User: The target is a prophage protein from Enterobacteriaceae.

Target sequence: MIVPVDAERDEQGYWTHPALSGSGCESAADFHDWLSSQGLQCFVMCMCDEAPELFSVRSGGEEPDARDWMPEPPDDDGWFLGSVHDTRYGPACYWLRHIRTG

Starting nanobody, numbered sequentially along its chain: EVQLVESGGGLVQPGGSLRLSCAASGFTFRNYLMSWVRQAPGKGLEWIGRISRGGNTIYNPSLKSLVTISRDNSKNTLYLQMNSLRAEDTATYYCAKNSPYYAFLDNPLLAIDYWGQGTTVTVSS

Predicted structure:
Amino acid sequence: MIVPVDAERDEQGYWTHPALSGSGCESAADFHDWLSSQGLQCFVMCMCDEAPELFSVRSGGEEPDARDWMPEPPDDDGWFLGSVHDTRYGPACYWLRHIRTG
Amino acid sequence: EVQLVESGGGLVQPGGSLRLSCAASGFTFRNYLMSWVRQAPGKGLEWIGRISRGGNTIYNPSLKSLVTISRDNSKNTLYLQMNSLRAEDTATYYCAKNSPYYAFLDNPLLAIDYWGQGTTVTVSS
Repeated sequence: MIVPVDAERDEQGYWTHPALSGSGCESAADFHDWLSSQGLQCFVMCMCDEAPELFSVRSGGEEPDARDWMPEPPDDDGWFLGSVHDTRYGPACYWLRHIRTG
Repeated sequence: EVQLVESGGGLVQPGGSLRLSCAASGFTFRNYLMSWVRQAPGKGLEWIGRISRGGNTIYNPSLKSLVTISRDNSKNTLYLQMNSLRAEDTATYYCAKNSPYYAFLDNPLLAIDYWGQGTTVTVSS
């Protein structure tokens, strides 16, 4: 069972949960299959939506990294951080939660 | 079930303003990105913009000067303010809920998992 782990984000603010980094996922389809296999749901957040001010702190045309971004989970209980990673649209994070079944 | 109900459409003169509302239910509204999309008669869908949980907005660059998206999380309501309307803004306007799983999409329309019924805006002199 995958559990929350304290994120030790790197110098650029990136981090991936050990269970995800060890999963072998290389595509969106792999990730979707992995989530299903682990009984997890995902909530994706992008820094450009959540903290757009962080995109304006750099001059000279460099794209920002995630070092100053402190993402907050969705309001519902049970979300834990799965990753903070770079995308072509800027930094994003995955929030993970176990699917409750009756 | 997820329900999105738009209102506020109608006939408006060129140069006029109009505010559309969308009442949301069936999901935790305050957690989700929300979008507005429009479709002019005989045309494809055109994404207008989206608004984050905290009120941050990203707009279609071609429409940025004409529209303002806002939300009231306490009322589960999404808004679209349109100003300086032109005949080309005649369209059906849709409230839309973004999927919580939308990474890697160049087309923001592909991030939408639920749509409202739409409200029609006609700009005519």

Model: Every structure and binding outcome here is a prediction from a modeled interface, not a measurement.

User: What does L33W+R53M do to the binder in the first trial?

Model: It scores below the start, which stays in place. Binder L33 originally rests against target D49, while binder R53 lies on target M45, forms a salt bridge with E50 and hydrogen-bonds to the backbone of E72 and P73. Methionine cannot supply those polar links, but the variant has no reliable pose, and the two substitutions cannot be judged separately.

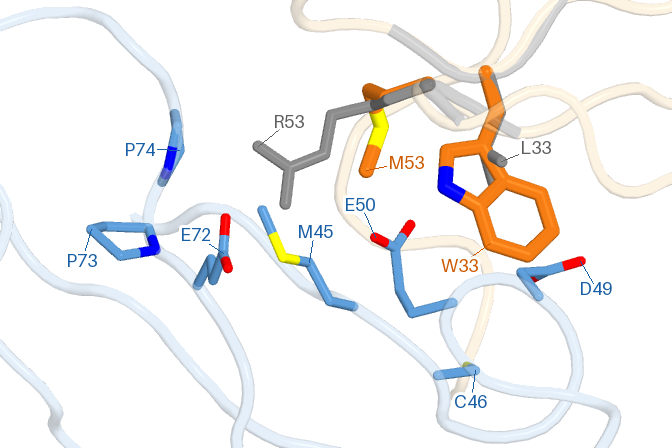
L33W+R53M overlaid on the earlier pose, with old side chains gray, new ones orange, and target residues including M45, D49 and E50 blue. Each close-up shows one of several predicted models, with close polar atoms joined by dashes; the text goes by what most predictions agree on, which may be fewer bonds.

User: How does L105S fare?

Model: It scores above the start and becomes the best design so far. In the binder's CDR3 loop, L105 only grazes target Y89, and serine has no steady partner. Binder F104 gains packing against target F31 and H32, while binder D106 loses a backbone hydrogen bond to target Y89. Shedding a little-used hydrophobic side chain may let the loop settle better.

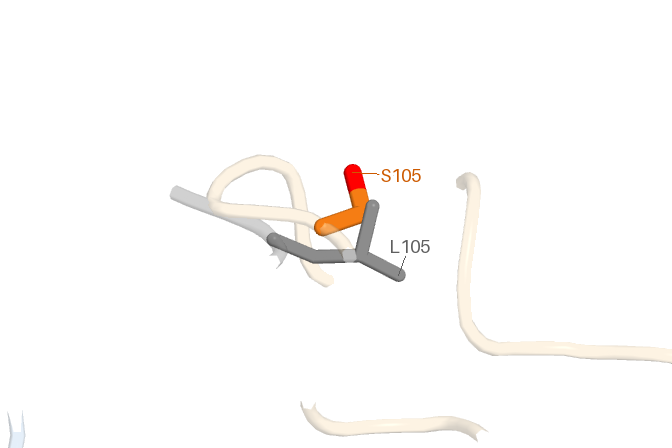
L105S, with no target residue near enough to be drawn.

User: With S105 in place, what about Y32L+F104L?

Model: The pair is predicted to be damaging and is dropped. Binder L32 still meets target F43, as tyrosine does. Binder F104 reaches target F31, H32, V44 and Y94, whereas leucine touches V44 and T87. Losing the aromatic partners may be costly, though neither substitution is isolated.

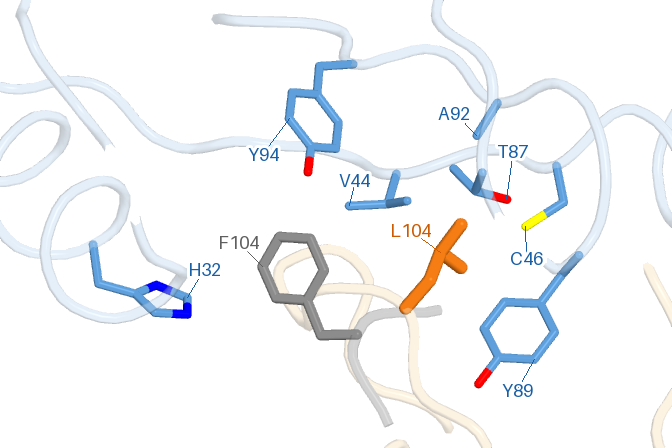
F104L among target residues including H32, V44, T87 and Y94.

User: And N31H+F104L?

Model: This scores far below the best design so far. Binder N31, in CDR1, normally nestles against target F43, P74 and D75, hydrogen-bonding to D76 and the D75 backbone. Histidine may fit that site poorly, but the F104 ring is also gone, and the variant cannot be placed with confidence.

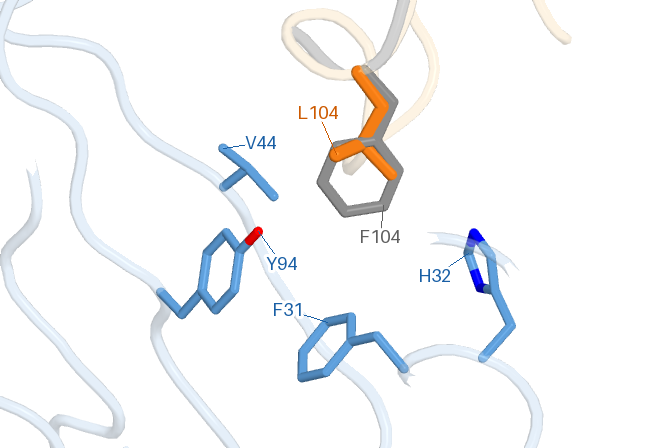
F104L overlaid on the earlier pose beside target F31, H32, V44 and Y94.

User: What happens with Y102T+D106E?

Model: It is predicted to be tolerated, scoring about the same, and is not carried forward. Threonine gives up binder Y102's packing and hydrogen bonds with target C46 and D49. Glutamate at binder 106 keeps the negative charge and the salt bridge to target R88. The tyrosine's contacts seem dispensable, unless the glutamate offsets their loss.

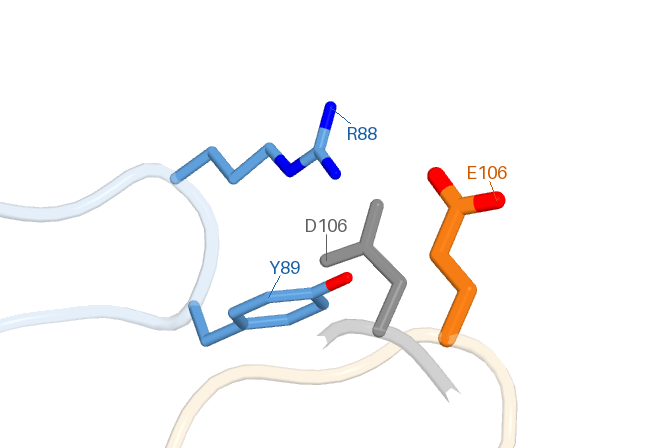
D106E with target R88 and Y89.

User: What does R53V do?

Model: The variant is expected to be a much weaker binder, and its pose is uncertain. A short, neutral valine in CDR2 cannot pair with target E50 or donate arginine's hydrogen bonds to the E72 and P73 backbone. This single substitution suggests that arginine's reach and charge matter on this acidic surface.

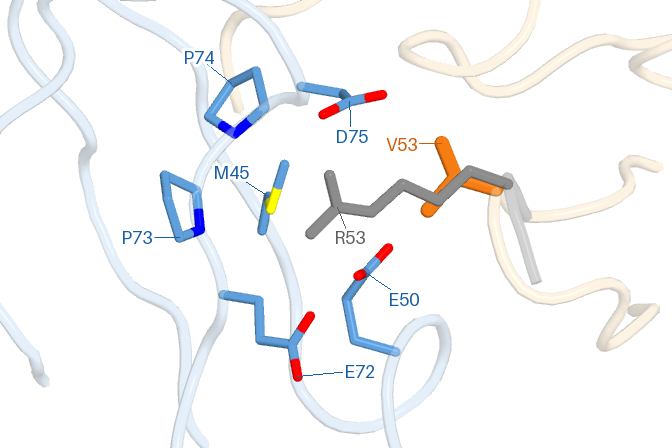
R53V overlaid on the earlier pose near target M45, E50, E72 and P73.

User: How about Y101G?

Model: It is predicted to be severely damaging. Binder Y101 packs against target H32 and C42, and with glycine no dependable pose emerges. Removing the side chain probably empties that patch and may also make CDR3 too flexible.

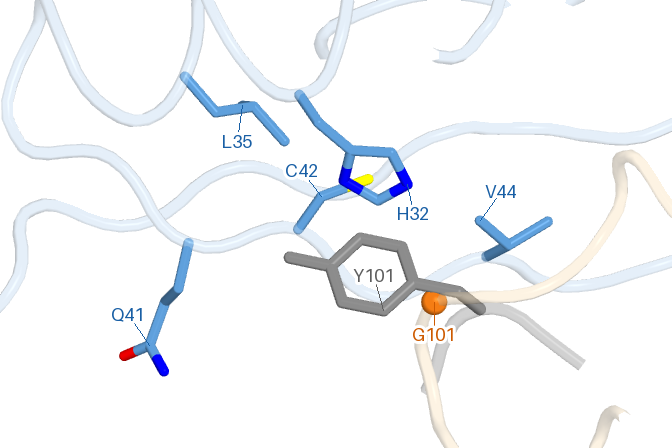
Y101G overlaid on the earlier pose near target H32, L35, C42 and V44.

User: And Y101F?

Model: It scores above the best design so far and is kept alongside L105S. Phenylalanine retains the contacts with target H32 and C42 and adds L35 and V44. This largely nonpolar patch appears to suit the ring better without its hydroxyl.

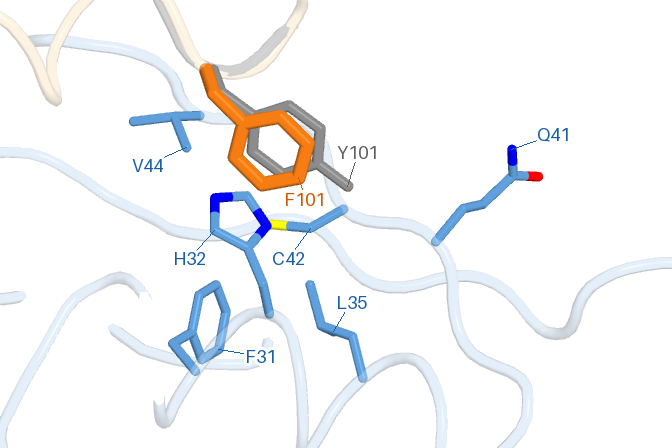
Y101F among target residues including H32, L35, C42 and V44.

User: What does Y102I+D106E do on that background?

Model: It is expected to give a weaker binder and is set aside. Binder I102 loses the tyrosine's links to target C46 and D49, while binder E106 still pairs with target R88. Binder F104 also shifts from target F31, V44 and Y94 to C48 and Y89. Y102T+D106E loses the same tyrosine links without a penalty, so isoleucine itself or the altered loop may explain the difference.

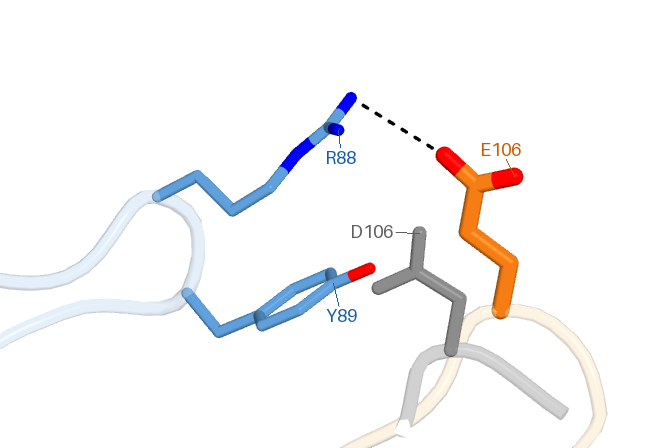
D106E beside target R88 and Y89.

User: What is the outcome for L33A?

Model: It scores far below the best design so far, with no trustworthy pose. Binder L33 packs only against target D49, which hardly explains so large a drop. Its bulk may also support the neighboring binder loops in a way alanine cannot.

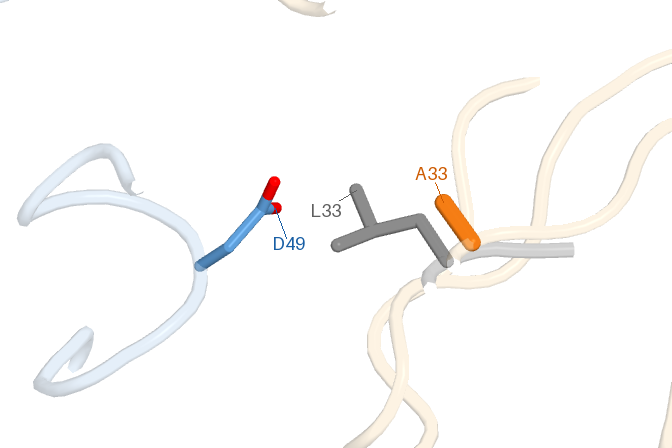
L33A with target D49.

User: How does A103F compare?

Model: It is predicted to be damaging. Binder A103 just brushes target V44 and C46, whereas phenylalanine reaches Y94. Binder Y102 loses its hydrogen bonds to target C46 and D49, although binder S105 and D106 gain backbone hydrogen bonds to target Y89. The large ring may push the loop into a less favorable arrangement.

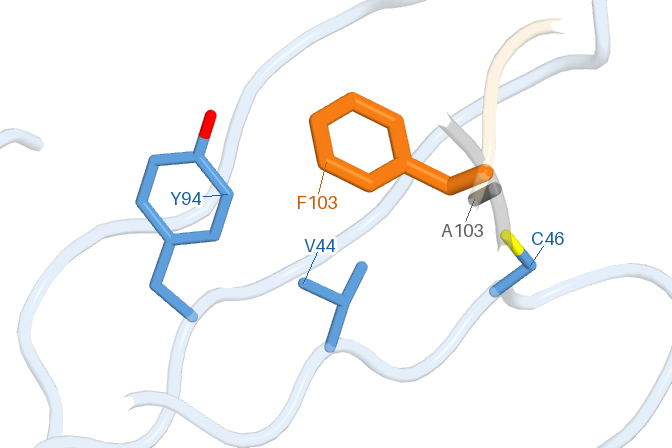
A103F with target V44, C46 and Y94.

User: And A103P?

Model: It is predicted to be advantageous and joins Y101F and L105S. Proline sits against target V44, binder F104 gains target C46 and Y89, and binder N56 gains a hydrogen bond to the target D49 backbone. Binder Y102 loses the same contacts as with A103F, so that loss does not separate the outcomes. A compact, rigid residue may hold CDR3 in a suitable shape.

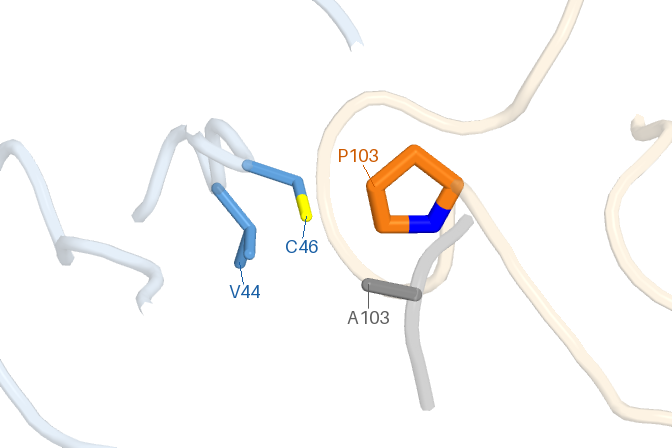
A103P with target V44 and C46.

User: What comes of N31F?

Model: This variant is expected to be a far weaker binder, and it cannot be positioned reliably. Binder N31 fits against target F43 and P74 while hydrogen-bonding to the D75 backbone. Phenylalanine's side chain cannot make that bond and is probably too large for the site.

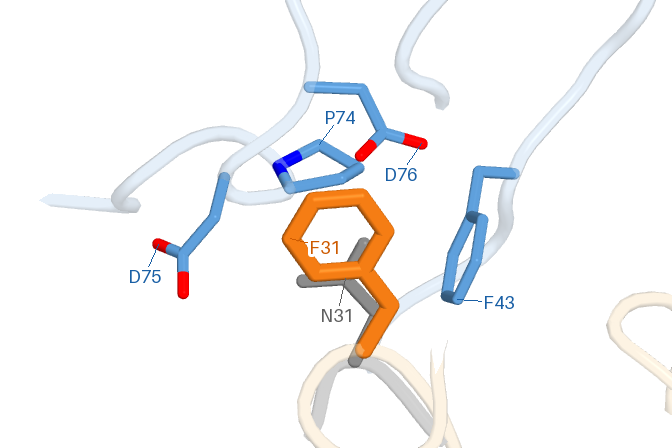
N31F overlaid on the earlier pose beside target F43, P74, D75 and D76.

User: What about N56L+F104G?

Model: The pair scores far below the best design so far. Binder L56 keeps touching target P52 but loses asparagine's hydrogen bond to the D49 backbone. Glycine removes binder F104's packing against target V44, C46 and Y89, and binder S52 also lets go of target D49. Both CDR2 and CDR3 lose contacts, so this trial alone cannot apportion the blame.

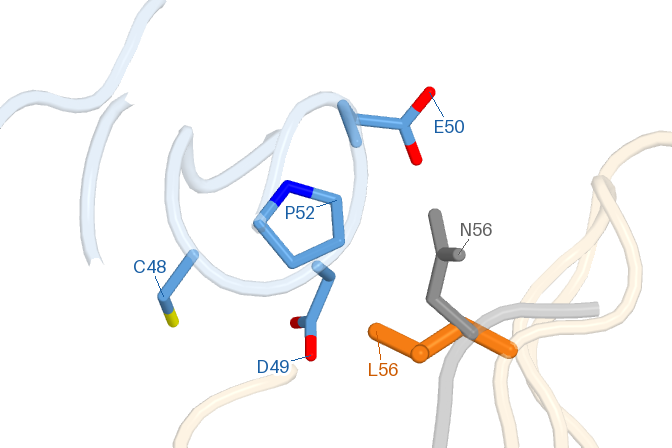
N56L with target C48, D49, E50 and P52.

User: How does I58L turn out?

Model: It scores about level with the best design so far, and I58 stays. Binder I58 only skims target C48 and D49, and leucine makes no lasting contact. Binder N56 moves its hydrogen bond from the backbone of target D49 to that of C48. Position 58 seems peripheral enough to accept a similar side chain.

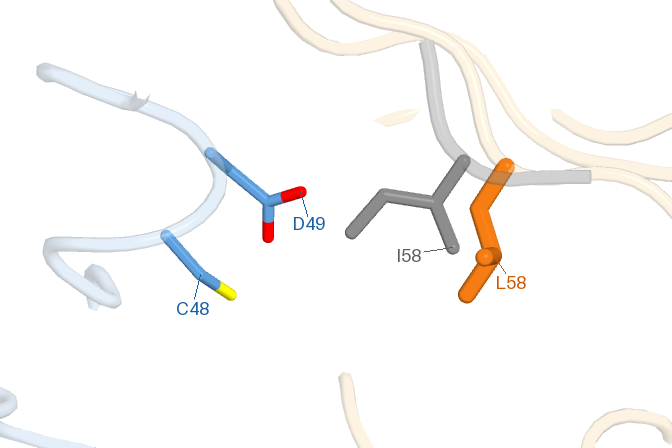
I58L with target C48 and D49.

User: And N56Y?

Model: It is predicted to be tolerated, with no clear gain, and is not adopted. Tyrosine keeps the contact with target P52 and gives up the hydrogen bond to the D49 backbone. That bond therefore looks optional, which points toward F104G as the likelier problem in N56L+F104G, without proving it.

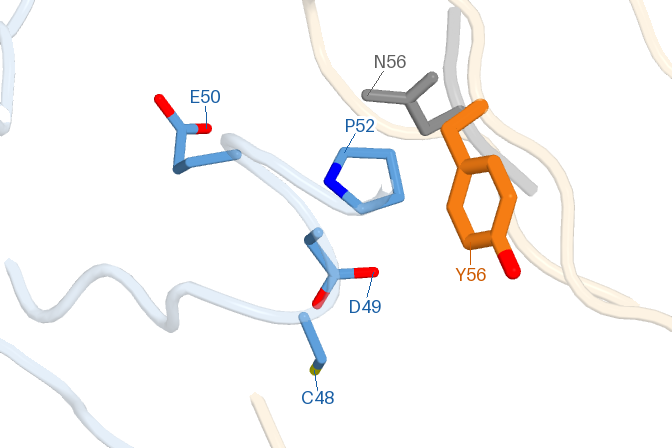
N56Y with target C48, D49, E50 and P52.

User: What does P100Y do?

Model: It is predicted to be highly damaging, leaving no convincing pose. Binder P100 leans on target F43, and its backbone hydrogen-bonds to that of V44 on a target strand. Such pairing needs a close approach, which a bulky tyrosine lacking proline's backbone restraint may prevent.

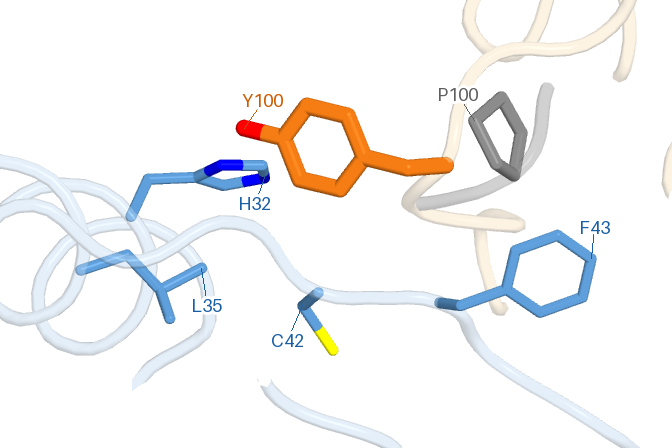
P100Y overlaid on the earlier pose beside target H32, L35, C42 and F43.

User: How does N31I fare?

Model: It scores far below the best design so far. Isoleucine still packs against target F43 and P74, but the hydrogen bond to the D75 backbone disappears, and binder F104 loses target V44. Together with N31F, this suggests that hydrophobic packing cannot replace asparagine's small polar amide.

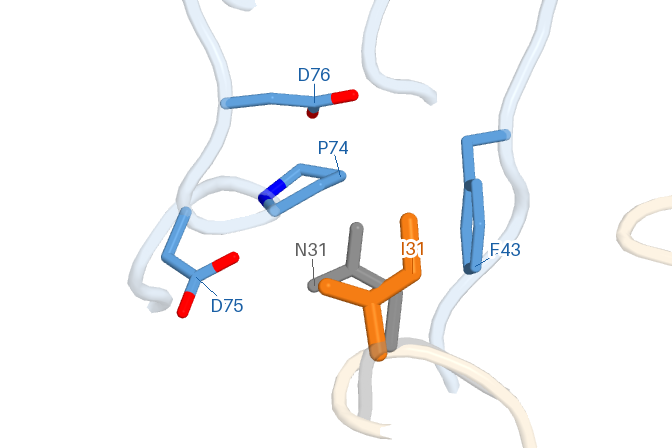
N31I with target F43, P74, D75 and D76.

User: What about L33I+F101I?

Model: The variant is expected to be a stronger binder, and both substitutions are kept. Binder I33 touches target D49 more lightly than leucine does, and binder I101 retains target F31 and C42 while giving up H32 and L35. Binder S52 and N56 lose their hydrogen bonds to the target D49 backbone, with N56 engaging that residue's side chain instead. These contacts do not clearly explain the gain, and neither substitution can take the credit alone.

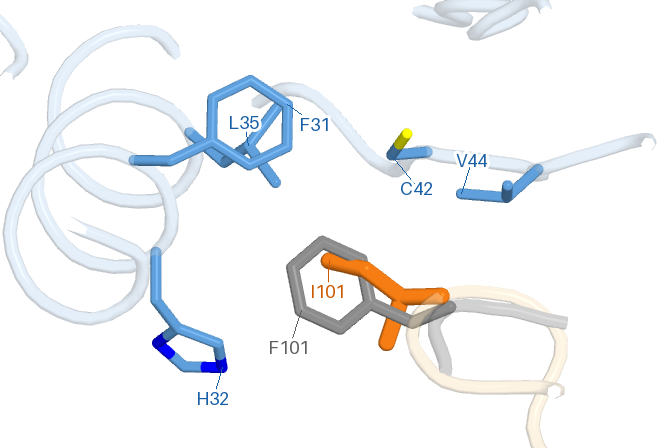
F101I among target F31, H32, L35, C42 and V44.

User: Which design is best overall?

Model: Relative to the start, it carries L33I+Y101I+A103P+L105S. It scores far above the starting nanobody, and its interface is predicted with confidence.

Final sequence: EVQLVESGGGLVQPGGSLRLSCAASGFTFRNYIMSWVRQAPGKGLEWIGRISRGGNTIYNPSLKSLVTISRDNSKNTLYLQMNSLRAEDTATYYCAKNSPIYPFSDNPLLAIDYWGQGTTVTVSS

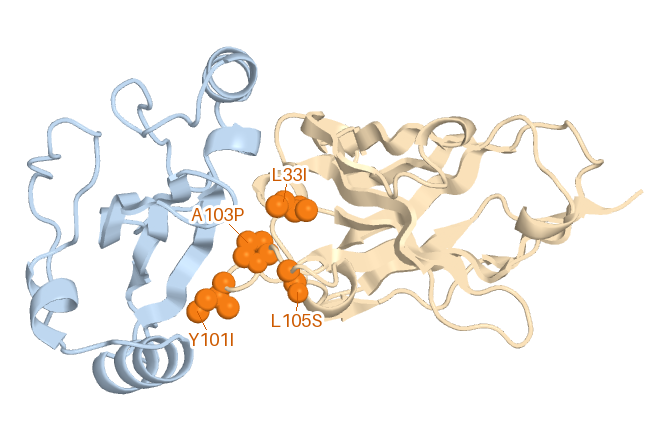
The whole final complex, with the target pale blue, the binder pale orange and the side chains that differ from the start as orange spheres.

User: What does this target want from a binder?

Model: The predictions favor polar and charged partners for the target's acidic patches. The clearest cases are binder R53, which reaches target E50, D75 and the E72 and P73 backbone, and binder N31, which bonds to the target D75 backbone. The final model also pairs binder R30 with target D75 and binder R50 with target D49, though neither is varied. An acidic residue at binder 106 complements target R88.

Along the target strand from C42 to C46 and its neighbors F31 and Y89, the predictions favor a shaped, hydrophobic CDR3: prolines at 100 and 103, phenylalanine at 104, and a sizable nonpolar residue at 101, either phenylalanine or, together with I33, isoleucine. Binder position 33 suits leucine or isoleucine, serine is preferred to leucine at 105, and 56 and 58 allow some variation.

The predictions argue against replacing binder N31 or R53 with hydrophobic residues, putting large aromatic rings at 100 or 103, or stripping the bulk from 33, 101 and probably 104.